Engineer: The target is small ribosomal subunit protein uS3: MALEKKFVKEAIRDRDIEEFLAKSFARAGYSHSEIQRTPLSIRITVYAHKPGIIIGRGGKNIDTMIETLKDEFGFENPQLDVQEVRVPDLDPFIISKWIVSAIERGINYKRVAHLALERVMGAGAVGVALRIAGKIGGDMARIEKFSEGYLKYSGEPAETDVKTAYAQANVKLGTIGVQVRILTEPPKELELLKKIEKIKDEKVEKEIEEEVKEESEEKKEVEEVGNNKEKTDKGND

The starting nanobody, numbered sequentially along its chain, is: QLQLVESGGGLVQAGGSMRLSCAASRNILWLELGWHRQAPGKQRELVAKIELEITYYADSVKGRFTISRDNTKNTVYLQMNSLKVEDTAVYYCAAKSWSRSGYYWGQGTQVTVSS

This is the structural model for those sequences.
Amino acid sequence: MALEKKFVKEAIRDRDIEEFLAKSFARAGYSHSEIQRTPLSIRITVYAHKPGIIIGRGGKNIDTMIETLKDEFGFENPQLDVQEVRVPDLDPFIISKWIVSAIERGINYKRVAHLALERVMGAGAVGVALRIAGKIGGDMARIEKFSEGYLKYSGEPAETDVKTAYAQANVKLGTIGVQVRILTEPPKELELLKKIEKIKDEKVEKEIEEEVKEESEEKKEVEEVGNNKEKTDKGND
Amino acid sequence: QLQLVESGGGLVQAGGSMRLSCAASRNILWLELGWHRQAPGKQRELVAKIELEITYYADSVKGRFTISRDNTKNTVYLQMNSLKVEDTAVYYCAAKSWSRSGYYWGQGTQVTVSS
Repeated sequence: MALEKKFVKEAIRDRDIEEFLAKSFARAGYSHSEIQRTPLSIRITVYAHKPGIIIGRGGKNIDTMIETLKDEFGFENPQLDVQEVRVPDLDPFIISKWIVSAIERGINYKRVAHLALERVMGAGAVGVALRIAGKIGGDMARIEKFSEGYLKYSGEPAETDVKTAYAQANVKLGTIGVQVRILTEPPKELELLKKIEKIKDEKVEKEIEEEVKEESEEKKEVEEVGNNKEKTDKGND
Repeated sequence: QLQLVESGGGLVQAGGSMRLSCAASRNILWLELGWHRQAPGKQRELVAKIELEITYYADSVKGRFTISRDNTKNTVYLQMNSLKVEDTAVYYCAAKSWSRSGYYWGQGTQVTVSS
């Protein structure tokens, strides 16, 4: 009973911290945070596209955030680390929140889903899969799936290769759940097959290039009567 | 906790201008701050708020009031122009509390607009 109440209180506090950081760092392209508790401290890792906005000039912004976390949440010695999200359109946390925002503004969920697929695939994803659940097409709750790329045709190869995020949209009919799954690297098996095909193609291209060079060099040797002083190219200088 | 102290209120004629200040006891960079007002016999209402660079204004004050802040002085301002008799109220500085439901409140400053 006491341990159960402690876990519930910590989960509520973690949600409040996440909400606070998401709101505070929205302009930095906030993705998500990871909270790690030890007996002596708390370490919060923030993931964002523009970490410089979080850190601020001379570290001023991050220092005041640490002060604010101490004052508002009662942490004695919080540690705040910032990690870069290099490509936000490949980040499922950012994409899921973008989808949620569009749905809450009243944009048709099918249109939002297809725009999200285009946005993620255009950023260089190998595959993307979306699940949108709730009262999305009528009075009854349902789940609708949208996918593109590798995740459209695959049987769910390795879960560890796919990055997943969840978000919720609040509309007048209720809550709509959004799951975003993004694959940014080919699975290792597929990557190996592509490398084998590329090596085969490069061998063919080299053989063709060698035949073309031999033909070209034979022609140049026959036509090359006058001497040039420099021999960097077989042509004239 | 966070303490908020308002200043700058008083008596002003309709059409005039007035600037309210709110000094905070600690750093306000990451906090949502705002001004609320309570006219006699009415409920307290939000006038304006600022969070980072994003501002909000009640419809009744848009174009006339400007909220701003100076993070180096931990101070929030409300510039009030083209004042109307209807703007007469006690003005309160407020900051959102993330560890508790509700707001930190200042003591209030009286603004009276005479016709």

Analyst: All structures and binding effects here are computed predictions, not measurements.

Engineer: Binder W30, in CDR1, lies against target F20, S24, F25, N61, T64 and M65, hydrogen-bonding to T64 and the N61 backbone. Does W30→T weaken the interaction?

Analyst: Yes, it is predicted to weaken it, and no reliable bound arrangement emerges. Threonine is probably too small to cover this partly hydrophobic patch.

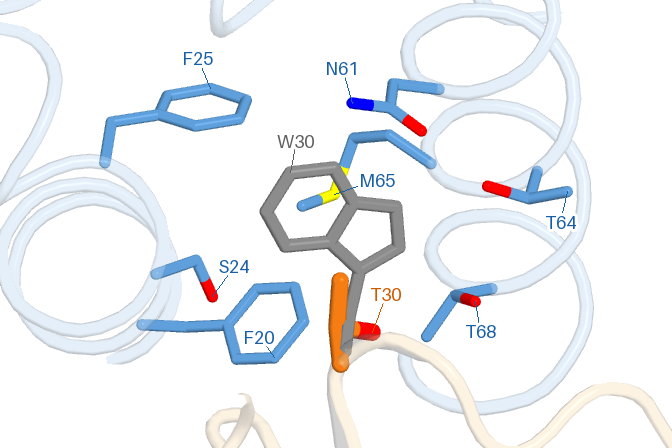
W30→T is overlaid on the earlier pose, with the old side chain gray, the new orange, and target residues including F20, F25 and M65 blue. Only one of the repeated predictions is pictured each time, with dashes for its possible hydrogen bonds; some don't hold up in repeat predictions, and the text doesn't count them.

Engineer: Binder W98, in CDR3, contacts target E19, F20 and K23, and its backbone hydrogen-bonds to E72. Is W98→F likely to harm binding?

Analyst: Yes, likely harmful. The binder's placement becomes uncertain, perhaps because the smaller ring fills this space less well.

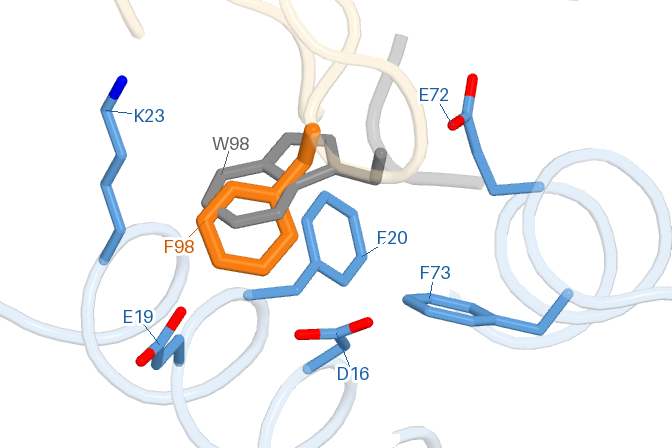
W98→F is shown beside target E19, F20, K23 and E72.

Engineer: How should W30→Q, replacing the ring against target F20 and F25, rank against the starting design?

Analyst: Below it in predicted binding, with no dependable pose. Glutamine can hydrogen-bond, but that apparently cannot replace a broad aromatic face. The starting design remains the template.

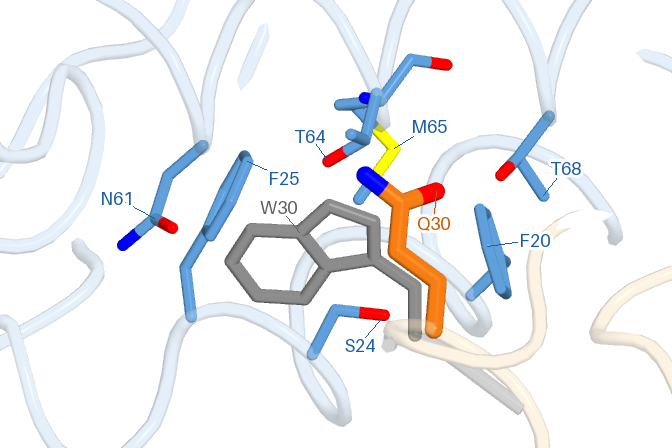
W30→Q is overlaid on the earlier pose near target F20, F25 and T64.

Engineer: Choose beneficial, detrimental or neutral for W30→F, at that same patch, with Y103→D, where the tyrosine has no steady target contact.

Analyst: Beneficial, as modelled, and this becomes the template. F30 touches the same residues without the hydrogen bonds, while D103 makes no lasting contact. Binder L29 and L31 gain contacts with target T64 and E72, respectively. Binder E32 and W98 lose target K23, and binder S99 loses its bond to the target's E72 backbone. A smaller ring may seat the loop better, but neither substitution can be credited alone.

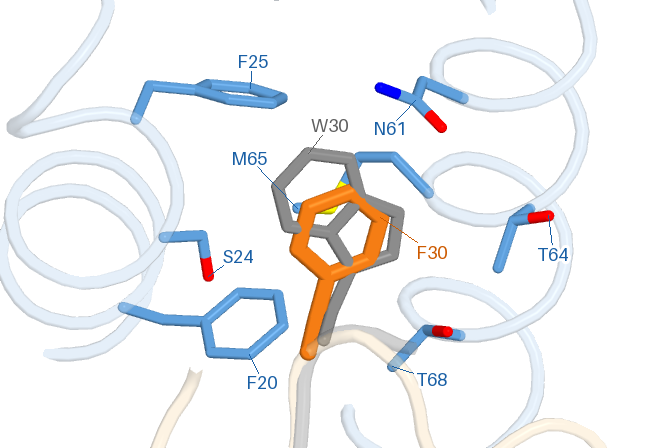
W30→F is shown among target F20, F25, N61 and M65.

Engineer: Binder R26 rests against target D71 and forms salt bridges with D71 and E72. Does R26→Y weaken the interaction?

Analyst: Yes, the computed interaction weakens. Tyrosine still touches D71 and hydrogen-bonds to E72, and binder W98 regains target K23. The salt bridges are gone, however, suggesting that this acidic pair favors a positive charge here.

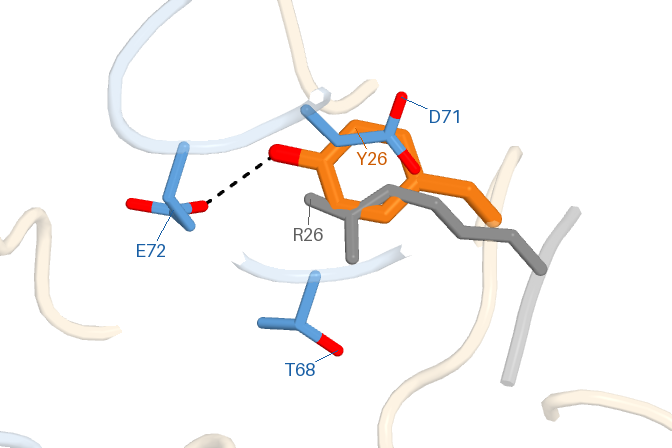
R26→Y is shown beside target D71 and E72.

Engineer: Binder S101 has no steady contact with the target. Is S101→R likely to be harmful?

Analyst: No, likely neutral, so the template stays. Binder W98 picks up target K23, but the arginine finds no lasting partner, which may be why its charge adds nothing.

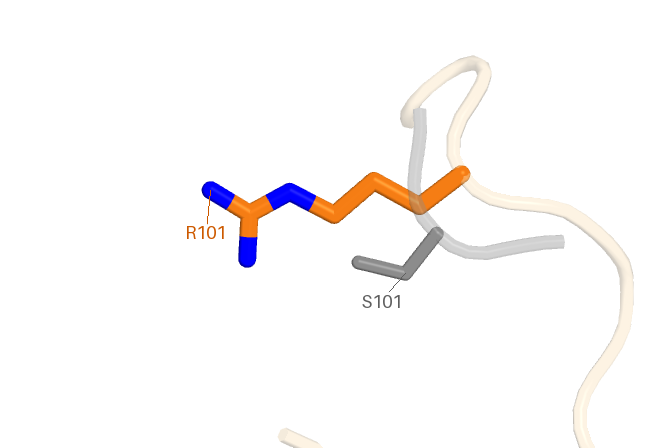
S101→R is shown with no target residue close enough to draw.

Engineer: Binder E53 lies against target R27 and forms a salt bridge with it. How should E53→D, combined with S101→R at that noncontacting position, rank?

Analyst: About level with the template in predicted binding, and neither is kept. D53 loses the packing but retains the salt bridge, while R101 only grazes target D71. Either acid seems able to serve R27.

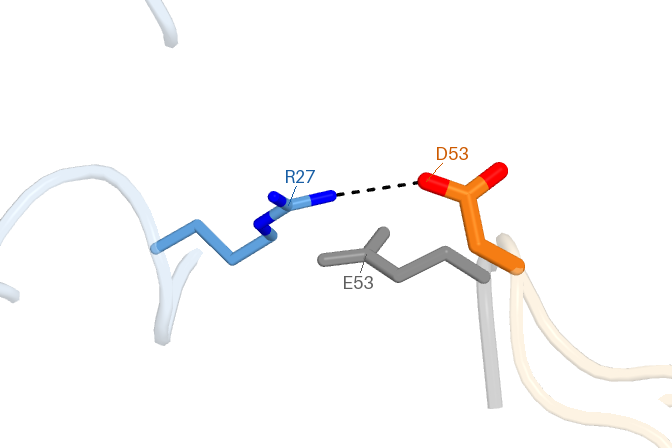
E53→D is shown beside target R27.

Engineer: Binder N27 touches target T64. Is N27→Q beneficial, detrimental or neutral?

Analyst: Neutral, by prediction, so N27 stays. Glutamine still touches T64, and binder W98 adds contacts with target D16 and K23. The longer amide apparently does much the same job.

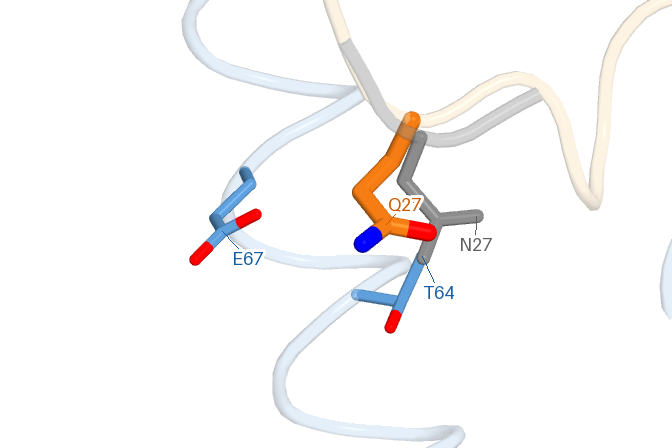
N27→Q is shown near target T64 and E67.

Engineer: Binder R26 pairs with target D71 and E72, while binder Y104 touches and hydrogen-bonds to that same E72. Does R26→E with Y104→I weaken the interaction?

Analyst: Yes, predicted binding is far weaker, with no settled pose. Glutamate probably repels the acidic pair, and isoleucine cannot supply tyrosine's hydrogen bond, though their shares of the loss are unknown.

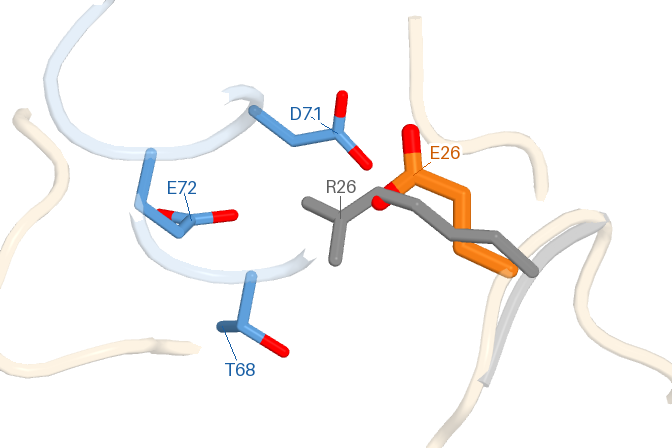
R26→E is overlaid on the earlier pose beside target D71 and E72.

Engineer: Binder F30 covers the target patch around F20, F25 and M65, and binder L31 touches target E72. Is F30→T with L31→Y likely to be harmful?

Analyst: Yes, likely very harmful, and the binder cannot be placed reliably. This fits the earlier loss with threonine alone, although the bulkier Y31 may contribute.

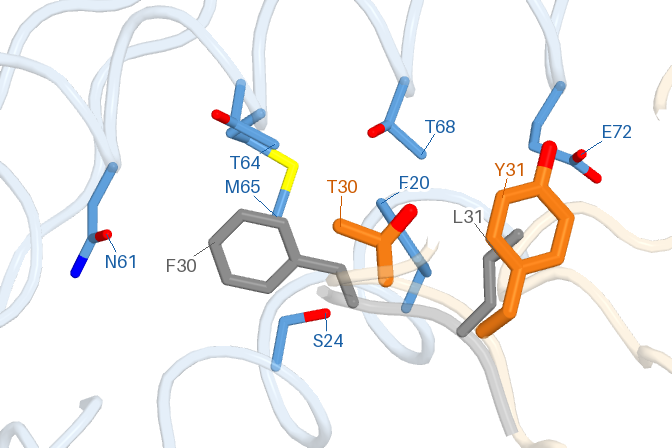
F30→T and L31→Y are overlaid on the earlier pose near target F20, M65 and E72.

Engineer: How should R26→S with F30→R rank, changing the residues that meet the target's acidic pair and hydrophobic patch?

Analyst: Far below the template in predicted binding, without a trustworthy pose. Serine cannot form the salt bridges, and arginine would put a charge against nonpolar side chains. Either could be responsible.

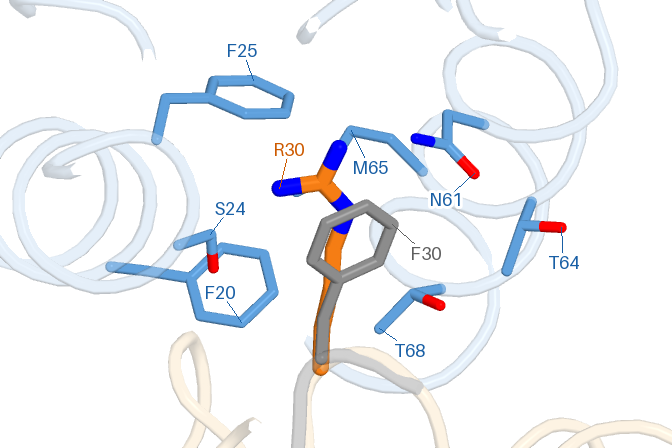
F30→R is overlaid on the earlier pose among target F20, F25 and M65.

Engineer: Binder L33 has no steady target contact, and binder S99 only brushes target E72. Which label fits L33→M with S99→R: beneficial, detrimental or neutral?

Analyst: Beneficial in the predictions, and both enter the template. R99 lies against target E72 and hydrogen-bonds to the D71 backbone, while binder W98 gains target D16. M33 makes no lasting contact. Arginine beside an acidic surface is the likelier explanation, but an internal effect of methionine remains possible.

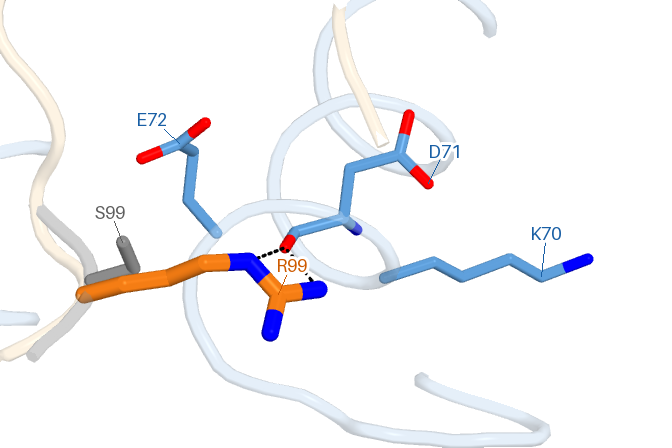
S99→R is shown beside target K70, D71 and E72.

Engineer: Binder L52, in CDR2, rests against target S24. Does L52→N weaken the interaction?

Analyst: No, the modelled interaction tightens, and this becomes the template. N52 hydrogen-bonds to the backbone of target K23. A small amide probably suits this polar spot better than leucine does.

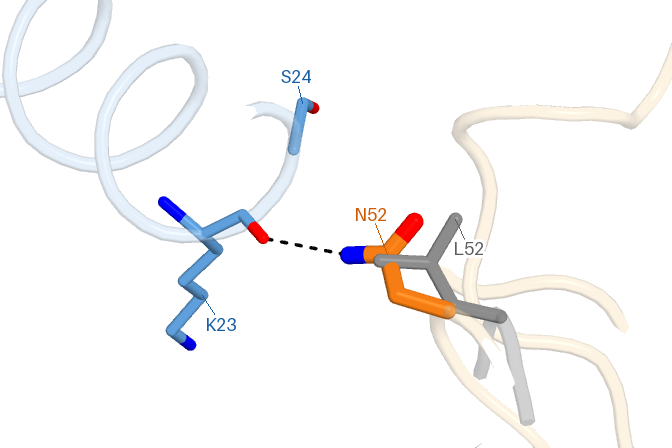
L52→N is shown beside target K23 and S24.

Engineer: Binder F30 covers the hydrophobic patch, and binder W98 now contacts target D16, E19, F20, E72 and F73. Is F30→W with W98→F likely to be harmful?

Analyst: Yes, likely harmful. W30 restores its hydrogen bonds to target N61 and T64, and binder N27 bonds to target E67. But F98 misses target D16 and E19, binder L29 loses target T64, and binder R99 loses its bond to target D71. Reduced coverage at 98 plausibly matters, since W98→F also fares worse alone.

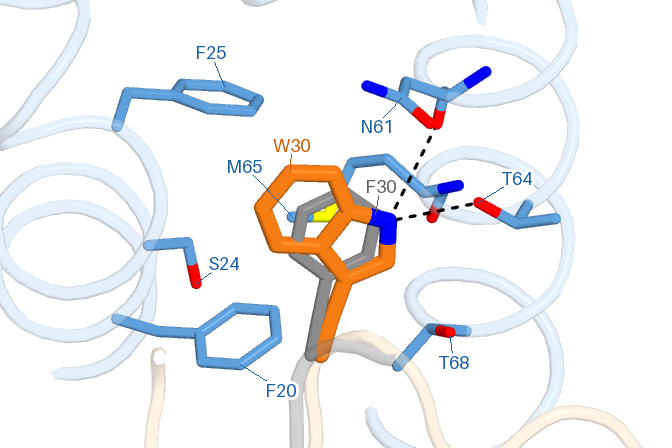
F30→W is shown among target F20, F25, N61 and T64.

Engineer: Binder S97 and Y104 both hydrogen-bond to target E72, and the tyrosine also leans against it. How should S97→G with Y104→G rank?

Analyst: Far below the template in expected binding, with no convincing bound arrangement. The glycines remove both hydroxyls and may also leave CDR3 too flexible.

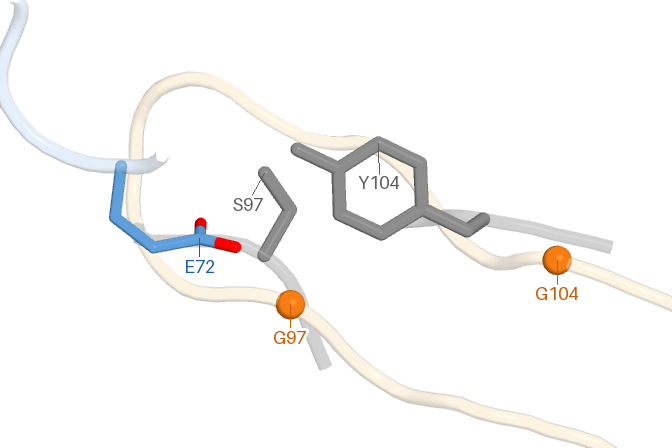
S97→G and Y104→G are overlaid on the earlier pose beside target E72.

Engineer: Binder N52 bonds to the target's K23 backbone, and binder Y104 to target E72. Is N52→Y with Y104→R beneficial, detrimental or neutral?

Analyst: Strongly detrimental, as computed. Y52 touches target S24 and bonds to its backbone, and R104 forms salt bridges with target D71 and E72. Binder E51 and W98 gain target K23, and binder R99 bonds to the target's E72 backbone. However, binder R26 and S97 lose their links to E72, and W98 loses target D16. R104 may displace E72's existing partners, but the contacts do not explain so large a drop.

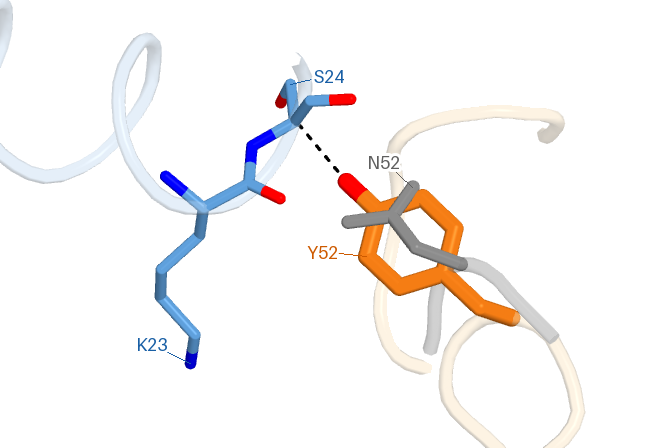
N52→Y is shown beside target K23 and S24.

Engineer: Which design is best overall?

Analyst: The one carrying W30→F, L33→M, L52→N, S99→R and Y103→D. Its predicted binding is far better than the starting design's, with moderate confidence in the interface. Its sequence is: QLQLVESGGGLVQAGGSMRLSCAASRNILFLEMGWHRQAPGKQRELVAKIENEITYYADSVKGRFTISRDNTKNTVYLQMNSLKVEDTAVYYCAAKSWRRSGDYWGQGTQVTVSS

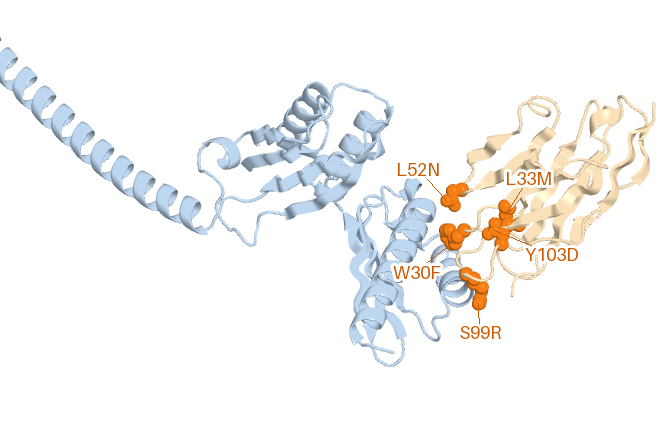
The final complex shows the target pale blue, the binder pale orange, and side chains differing from the start as orange spheres.

Engineer: What does this target want from a binder?

Analyst: The predictions favor aromatic anchors at binder positions 30 and 98: phenylalanine against target F20, F25 and M65, and tryptophan across D16, E19, F20 and F73. Phenylalanine's edge over tryptophan at 30 is never isolated. Around target D71 and E72, they favor binder arginines at 26 and 99, with hydroxyls from S97 and Y104. In CDR2, they favor asparagine at 52 for the target's K23 backbone and accept either acid at 53 for target R27.

They disfavor small, polar or charged replacements for the ring at 30, a smaller ring at 98, and loss of the positive charge at 26. Every design replacing binder Y104 fares far worse, though always alongside another substitution, so even added salt bridges are no guarantee of better predicted binding.